Engineer: The target is a CsbD-like domain-containing protein from Rhodoferax sp. TH121. Its mostly helical site mixes acidic and basic side chains with nonpolar ones, so a binder must cover greasy surface without stranding charges.

The target sequence is: MKDAARYWALVESNWKQLAGQAKAQWGKFTDEELTAIAGRREQFMGKLQEHYALSTLEVERQMAQWARKASEPWFKKPPEKDTPS

The starting binder is: SEEEEKKHDELSNEIAKIQIDFLKKNPSPKVEKVFRMMIAVVMLELGVKSLEELYNKLKKAKSVKELVELMIKQFEKDGLKEEAEKIRKEYYNN

The two are predicted to dock like this:
């Protein structure tokens, strides 16, 4: 998969739905912070570093992992879930 | 699979630890940026088999330059030429 920018575009576009997953994953975020982040990658990274005292590398690893999983429903919608139901 | 994702997490975590150790010895904003670019490629683009190969080589790396070159070589082997070139340019750019 060569689409790191596509993952983040989907995260940003669907941020209201995905912010809850981010809060579940990283419990130190407030709702106000998540709203202010608005799915922007650099803002998200900065807040993770602040809250968790993690190295930039570990933050990057966790964010990439999360972004891939959080965007899966938009990329990997199964064919059995076609439009008509 | 869940087993493959767990193994992927374990290997990528070990690779990140190696990168962190090198940065602790010689802090550098440029190297930190390059290392972040590389771990993002690892997490988003590499499968478990490629990660095992890479980790076994990175354990033996003696320098930041060697680590970066091993990463670039692995990415090229896996068909990630654009990603490898971006990393090479960032690391070797003046």
């Amino acid at each position: 998969m060569k689409d790191a920018a596509r993952y983040w575009a989907l995260v940003e576009s669907n941020w209201k739905q995905l912010a809850g997953q981010a809060k579940a994953q990283w419990g130190k975020f407030t709702d106000e912070e998540l709203t202010a982040i608005a799915g922007r990658r650099e803002q998200f990274m900065g807040k993770l570093q602040e809250h968790y005292a993690l190295s930039t590398l570990e933050v990057e690893r966790q964010m990439a992992q999360w972004a891939r999983k959080a965007s899966e429903p938009w990329f990997k919608k199964p064919p059995e879930k076609d439009t008509p139901s | 699979s869940e087993e493959e994702e767990k193994k992927h997490d374990e290997l990528s975590n070990e690779i990140a630890k190696i990168q962190i150790d090198f940065l602790k010895k010689n802090p550098s904003p440029k190297v930190e940026k390059v290392f972040r670019m590389m771990i993002a490629v690892v997490m988003l683009e590499l499968g478990v088999k490629s990660l095992e190969e890479l980790y076994n080589k990175l354990k033996k790396a003696k320098s930041v330059k060697e680590l970066v070159e091993l990463m670039i070589k692995q990415f090229e082997k896996d068909g990630l030429k654009e990603e490898a070139e971006k990393i090479r340019k960032e690391y070797y750019n003046n």

Analyst: The structures and binding effects discussed here come from prediction, not measurement. Each variant is compared with the reference, the best design so far.

Engineer: Which way does affinity move with binder aspartate 9 to glutamate and glutamate 32 to proline?

Analyst: Downward, by prediction. In the reference, binder Asp9 hydrogen-bonds to target Gln65, and binder Glu32 to target Thr56. The variant has no reliable pose. Proline may disturb the second helix, but the replacements aren't separated.

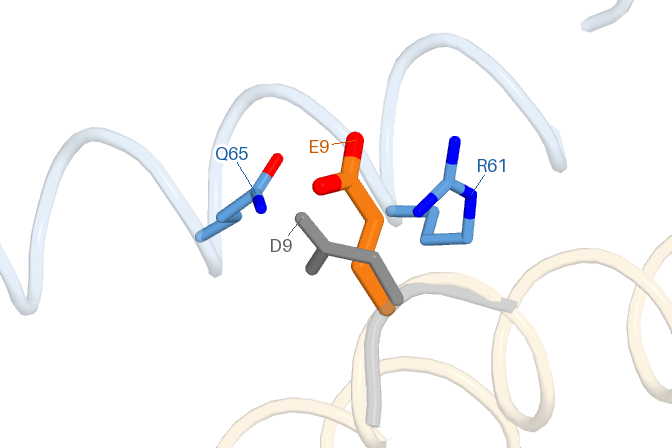
Aspartate 9 to glutamate, overlaid on the reference pose near target Arg61 and Gln65, with the old side chain gray, the new orange and target residues blue. Only one of the repeated predictions is pictured each time, with dashes for its possible hydrogen bonds; the discussion ignores those that don't recur across predictions.

Engineer: Are binder glutamine 19 to arginine, glutamate 45 to isoleucine and aspartate 78 to leucine likely to strengthen binding?

Analyst: No, they probably weaken it. Binder Gln19 normally rests on target Leu57 and binder Glu45 on target Lys2, while position 78 has no steady partner. With the variant's placement uncertain, contacts can't identify the cause.

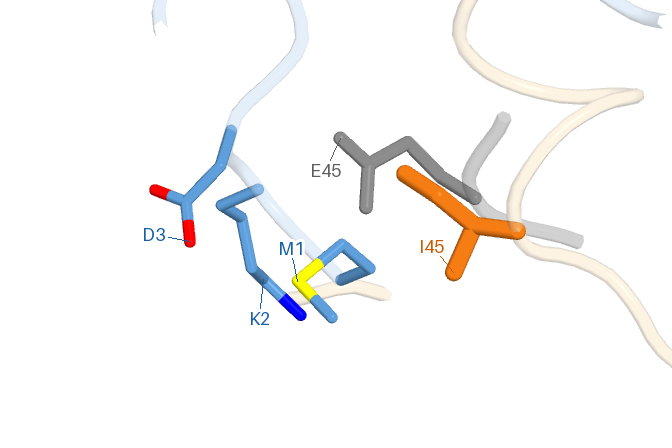
Glutamate 45 to isoleucine, overlaid on the reference pose near target Met1, Lys2 and Asp3.

Engineer: Is the binder tighter or looser with isoleucine 20 to lysine, leucine 23 to tyrosine and methionine 43 to arginine?

Analyst: Predicted looser, with no dependable pose. Binder Ile20 covers target Leu57, which binder Leu23 grazes, and binder Met43 lies against target Arg61, Ala64 and Gln65. Positive charges may suit neither patch.

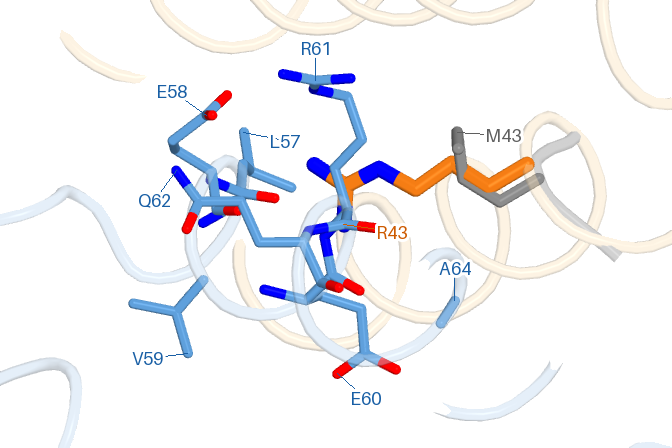
Methionine 43 to arginine, overlaid on the reference pose near target Leu57, Glu60, Arg61 and Ala64.

Engineer: Where does binder methionine 43 to phenylalanine take affinity?

Analyst: Upward in the prediction, making this the reference. This second-helix residue still covers target Arg61, Ala64 and Gln65, and adds a backbone hydrogen bond with target Arg68. A broad, rigid ring plausibly fits that surface better, although some packing elsewhere drops away.

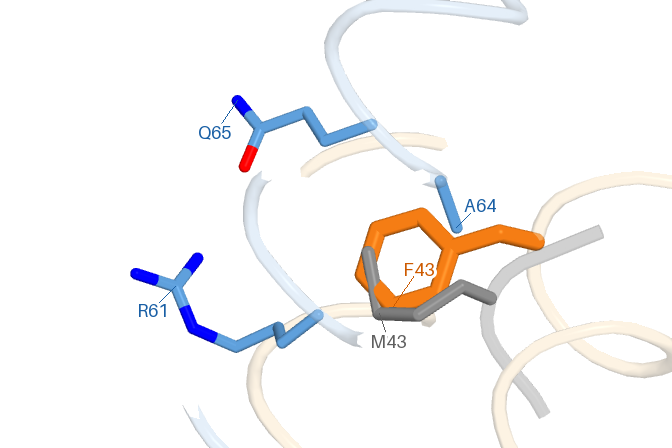
Methionine 43 to phenylalanine, beside target Arg61, Ala64 and Gln65.

Engineer: Should binder aspartate 9 to leucine, alanine 16 to leucine and phenylalanine 43 to isoleucine strengthen binding?

Analyst: No, predicted binding is far weaker, and no trustworthy pose emerges. Leucine cannot reproduce binder Asp9's hydrogen bond to target Gln65 or salt bridge with target Lys69. Binder Ala16 and Phe43 both touch target Arg61, so crowding or losing the ring could also contribute.

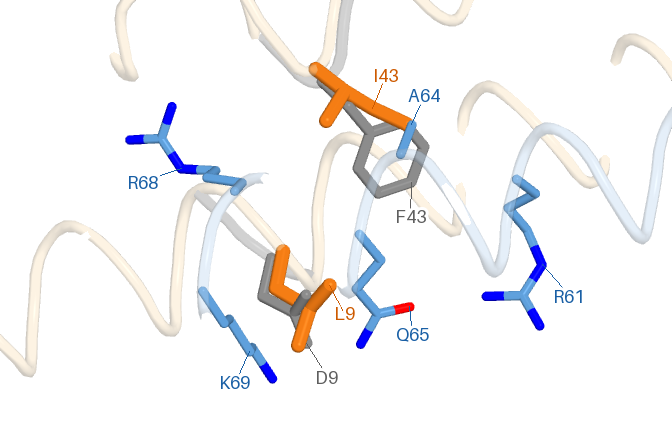
Phenylalanine 43 to isoleucine and aspartate 9 to leucine, overlaid on the reference pose near target Arg61, Gln65 and Lys69.

Engineer: Tighter or looser with binder asparagine 13 to leucine?

Analyst: Much looser, as modelled, with no convincing placement. Asn13, on the binder's first helix, hydrogen-bonds to target Arg61. Leucine is similar in size but cannot accept that bond, suggesting that polarity matters here.

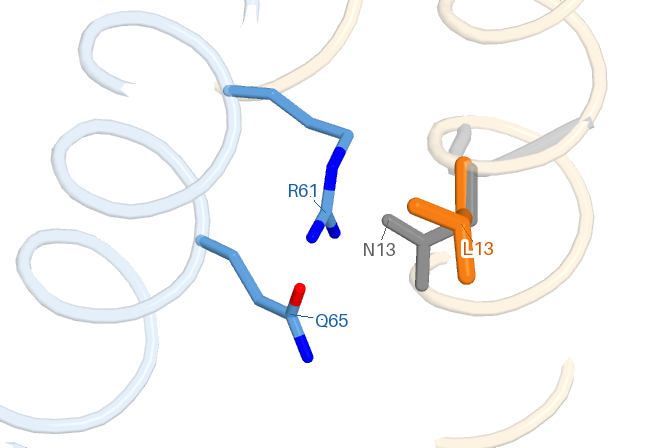
Asparagine 13 to leucine, overlaid on the reference pose near target Arg61 and Gln65.

Engineer: Which way does affinity go with binder glutamate 45 to leucine?

Analyst: Computed affinity stays about put, so the reference stands. Both side chains lie against target Lys2 and Asp3, implying that the charge contributes little overall.

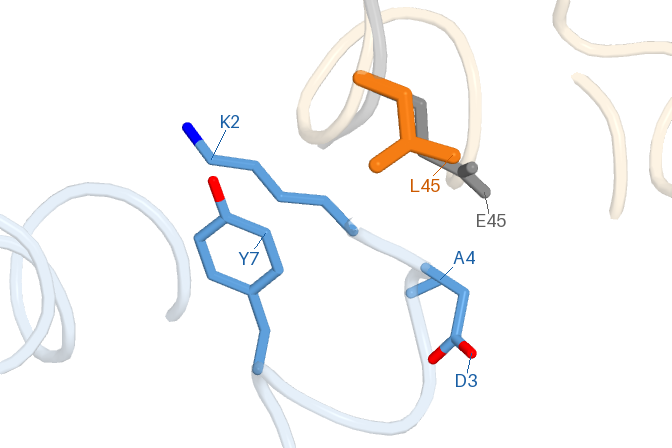
Glutamate 45 to leucine, beside target Lys2, Asp3, Ala4 and Tyr7.

Engineer: Are binder alanine 40 to leucine, phenylalanine 43 to valine and glycine 79 to proline likely to help?

Analyst: No, they are probably neutral and aren't kept. Binder Leu40 packs against target Ala4 and Glu60, which alanine only grazes, while binder Val43 keeps the backbone bond but loses target Arg61. Loop position 79 stays out of contact. Gains and losses may cancel.

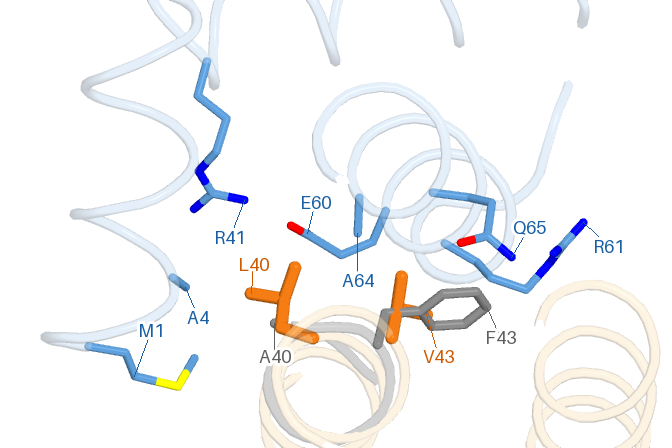
Phenylalanine 43 to valine and alanine 40 to leucine, beside target Ala4, Glu60, Arg61 and Ala64.

Engineer: Is the binder tighter or looser with glutamate 32 to glutamine, phenylalanine 43 to arginine and glutamate 83 to lysine?

Analyst: Far looser by prediction, without a credible pose. In the reference, binder Glu32 bonds to target Thr56 and binder Glu83 brushes target Asp3. Arginine replacing the ring could repel target Arg61 and Arg68, though it again comes with other changes.

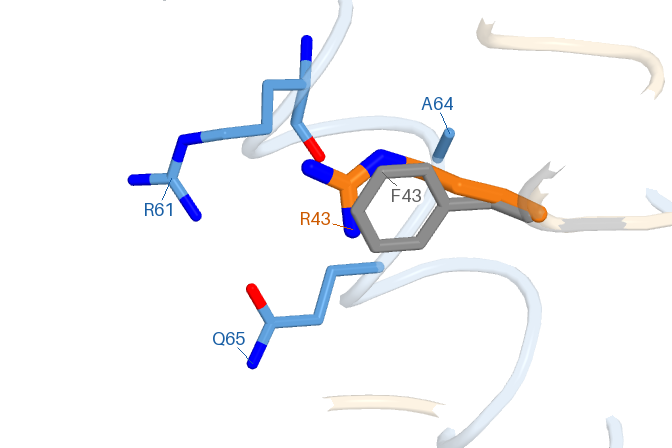
Phenylalanine 43 to arginine, overlaid on the reference pose near target Arg61, Ala64 and Gln65.

Engineer: How does affinity move with binder alanine 40 to glutamine?

Analyst: It is expected to rise, and this becomes the reference. Alanine hardly reaches the target, whereas glutamine hydrogen-bonds to target Trp8 and Glu60 and packs against the latter. Its length and amide seem suited to this polar spot.

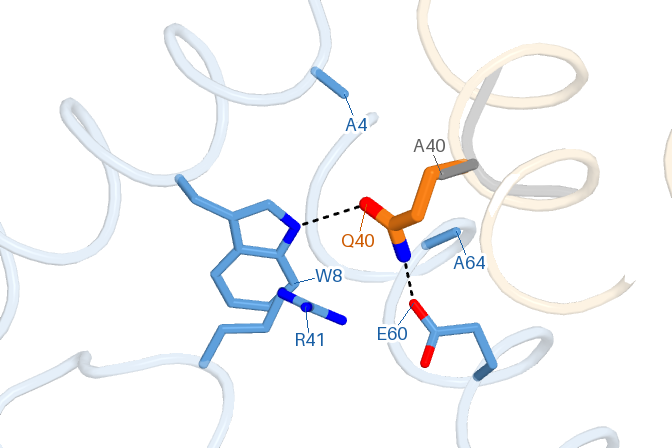
Alanine 40 to glutamine, beside target Ala4, Trp8, Arg41 and Glu60.

Engineer: Is binder glutamate 45 to serine likely to strengthen binding?

Analyst: No, probably neutral, so glutamate stays. Serine gives up packing against target Asp3 and Ala4 but retains the hydrogen bond to the latter's backbone, which may suffice.

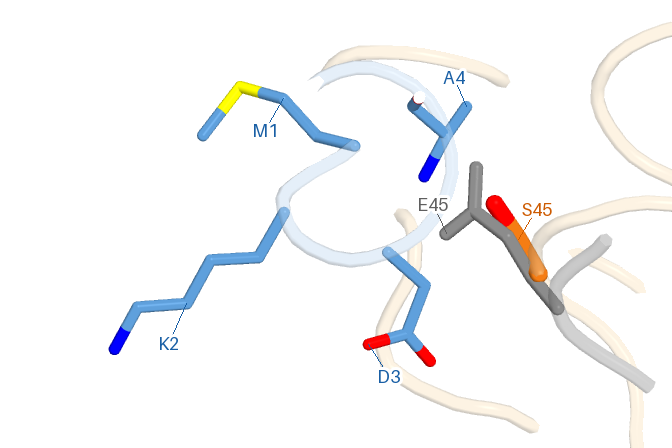
Glutamate 45 to serine, beside target Met1, Lys2, Asp3 and Ala4.

Engineer: Tighter or looser with binder glutamate 45 to leucine and lysine 86 to glutamate?

Analyst: Predicted tighter, and both carry forward. Binder Leu45 keeps the packing at target Asp3 and Ala4 without the hydrogen bond. Binder position 86, previously unengaged, bonds to the backbone of target Met1, and binder Met37 and Val41 also gather around that residue. Binder Gln40 loses its bond to target Trp8. Leucine's earlier neutrality points toward Glu86, but that was a different reference.

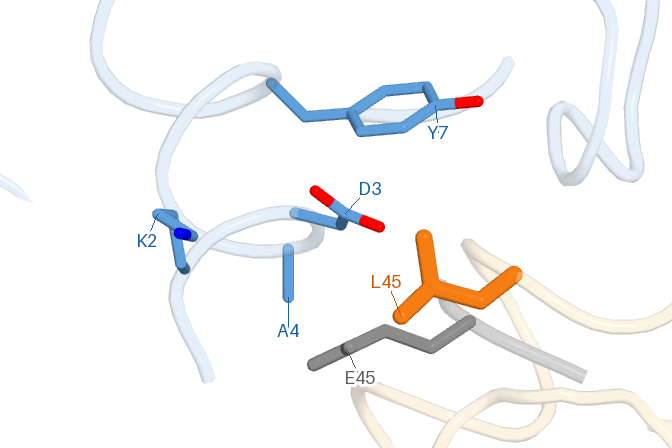
Glutamate 45 to leucine, beside target Lys2, Asp3, Ala4 and Tyr7.

Engineer: Which direction does affinity take with binder glutamine 19 to leucine, leucine 23 to histidine and proline 29 to lysine?

Analyst: Upward, as computed, giving a new reference. Binder His23 rests on target Leu57 as leucine did, position 19 loses its faint touch there, and position 29 contacts nothing steadily. The contacts don't explain the gain.

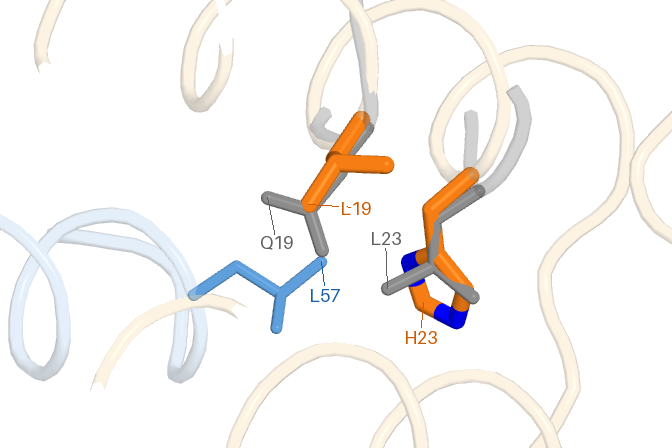
Leucine 23 to histidine and glutamine 19 to leucine, beside target Leu57.

Engineer: Would binder valine 41 to isoleucine strengthen binding?

Analyst: Probably not; it is predicted neutral, and valine stays. Either one lies against target Met1, so the extra carbon apparently adds little.

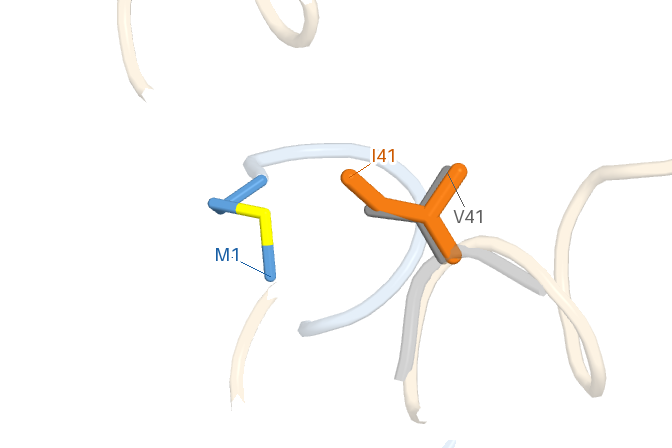
Valine 41 to isoleucine, beside target Met1.

Engineer: Is the binder tighter or looser with glutamate 4 to leucine, methionine 38 to leucine and aspartate 78 to alanine?

Analyst: Tighter in the prediction, so this is now the reference. None of these positions had a steady target contact, and only binder Ala78 now grazes target Asp82. Removing an acid there might ease repulsion, but it isn't isolated. Binder Asp9 also regains a salt bridge with target Lys69.

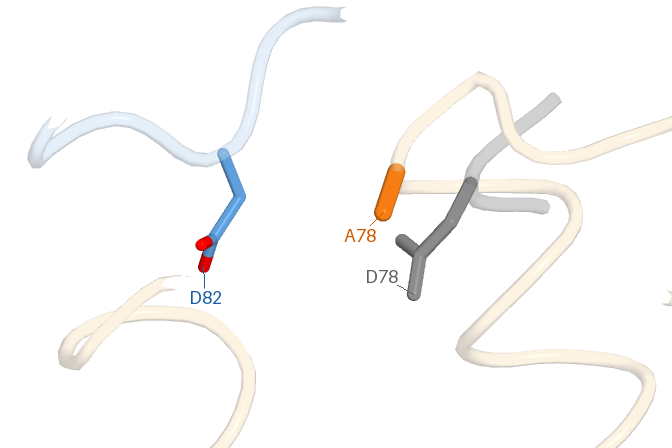
Aspartate 78 to alanine, beside target Asp82.

Engineer: Where does affinity go with binder glutamate 5 to glycine?

Analyst: Essentially nowhere, by prediction, and the reference holds. The salt bridge from this first-helix position to target Arg68 disappears, leaving a glancing touch, so that pairing seems dispensable.

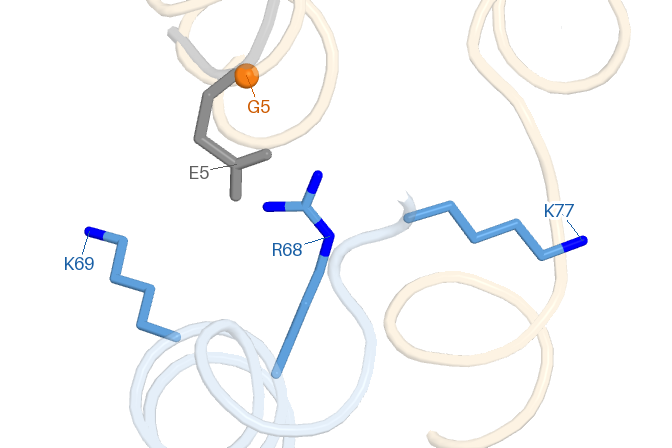
Glutamate 5 to glycine, beside target Arg68, Lys69 and Lys77.

Engineer: Is binder leucine 45 to asparagine likely to strengthen binding?

Analyst: No, it probably weakens it, so leucine stays. Asparagine trades packing against target Asp3 and Ala4 for a hydrogen bond to Asp3, and binder Leu44 loses its backbone bond with target Tyr7. Since serine was tolerated earlier, local fit seems a likelier cause than polarity alone.

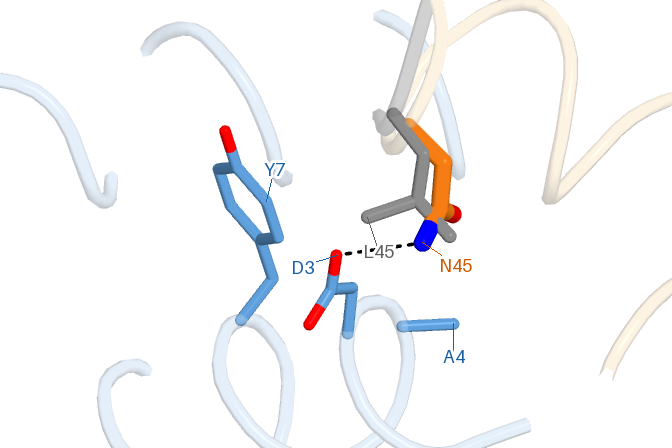
Leucine 45 to asparagine, beside target Asp3, Ala4 and Tyr7.

Engineer: Which design comes out best overall?

Analyst: The current reference, with a confidently modelled interface and far better predicted binding than the start.

Its sequence is: SEELEKKHDELSNEIAKILIDFHKKNPSKKVEKVFRMLIQVVFLLLGVKSLEELYNKLKKAKSVKELVELMIKQFEKAGLKEEAEEIRKEYYNN

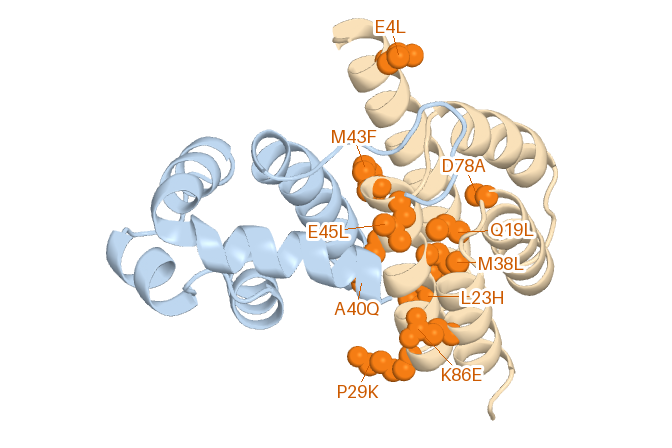
The final complex, with the target pale blue, the binder pale orange and side chains differing from the start as orange spheres.

Engineer: What does this target want from a binder?

Analyst: The predictions favor a nonpolar core with well-placed polar partners. Binder Phe43 covers target Arg61, Ala64 and Gln65, while binder Leu44 meets target Ala4 and Tyr7. Binder Ile20, Phe35 and Ile39 surround target Leu57, and binder Arg36 pairs with target Glu42 and Glu60.

The clearest single-replacement evidence supports an aromatic ring at binder position 43, glutamine at 40 and asparagine at 13. Less directly, the predictions favor binder Asp9 facing target Lys69, and binder Glu86, with nonpolar residues at 37 and 41, around target Met1. Binder positions 5 and 45 are more forgiving. The predictions disfavor leucine at 13 and asparagine at 45, and, from combined replacements only, arginine at 43 and changes to Asp9 or Glu32.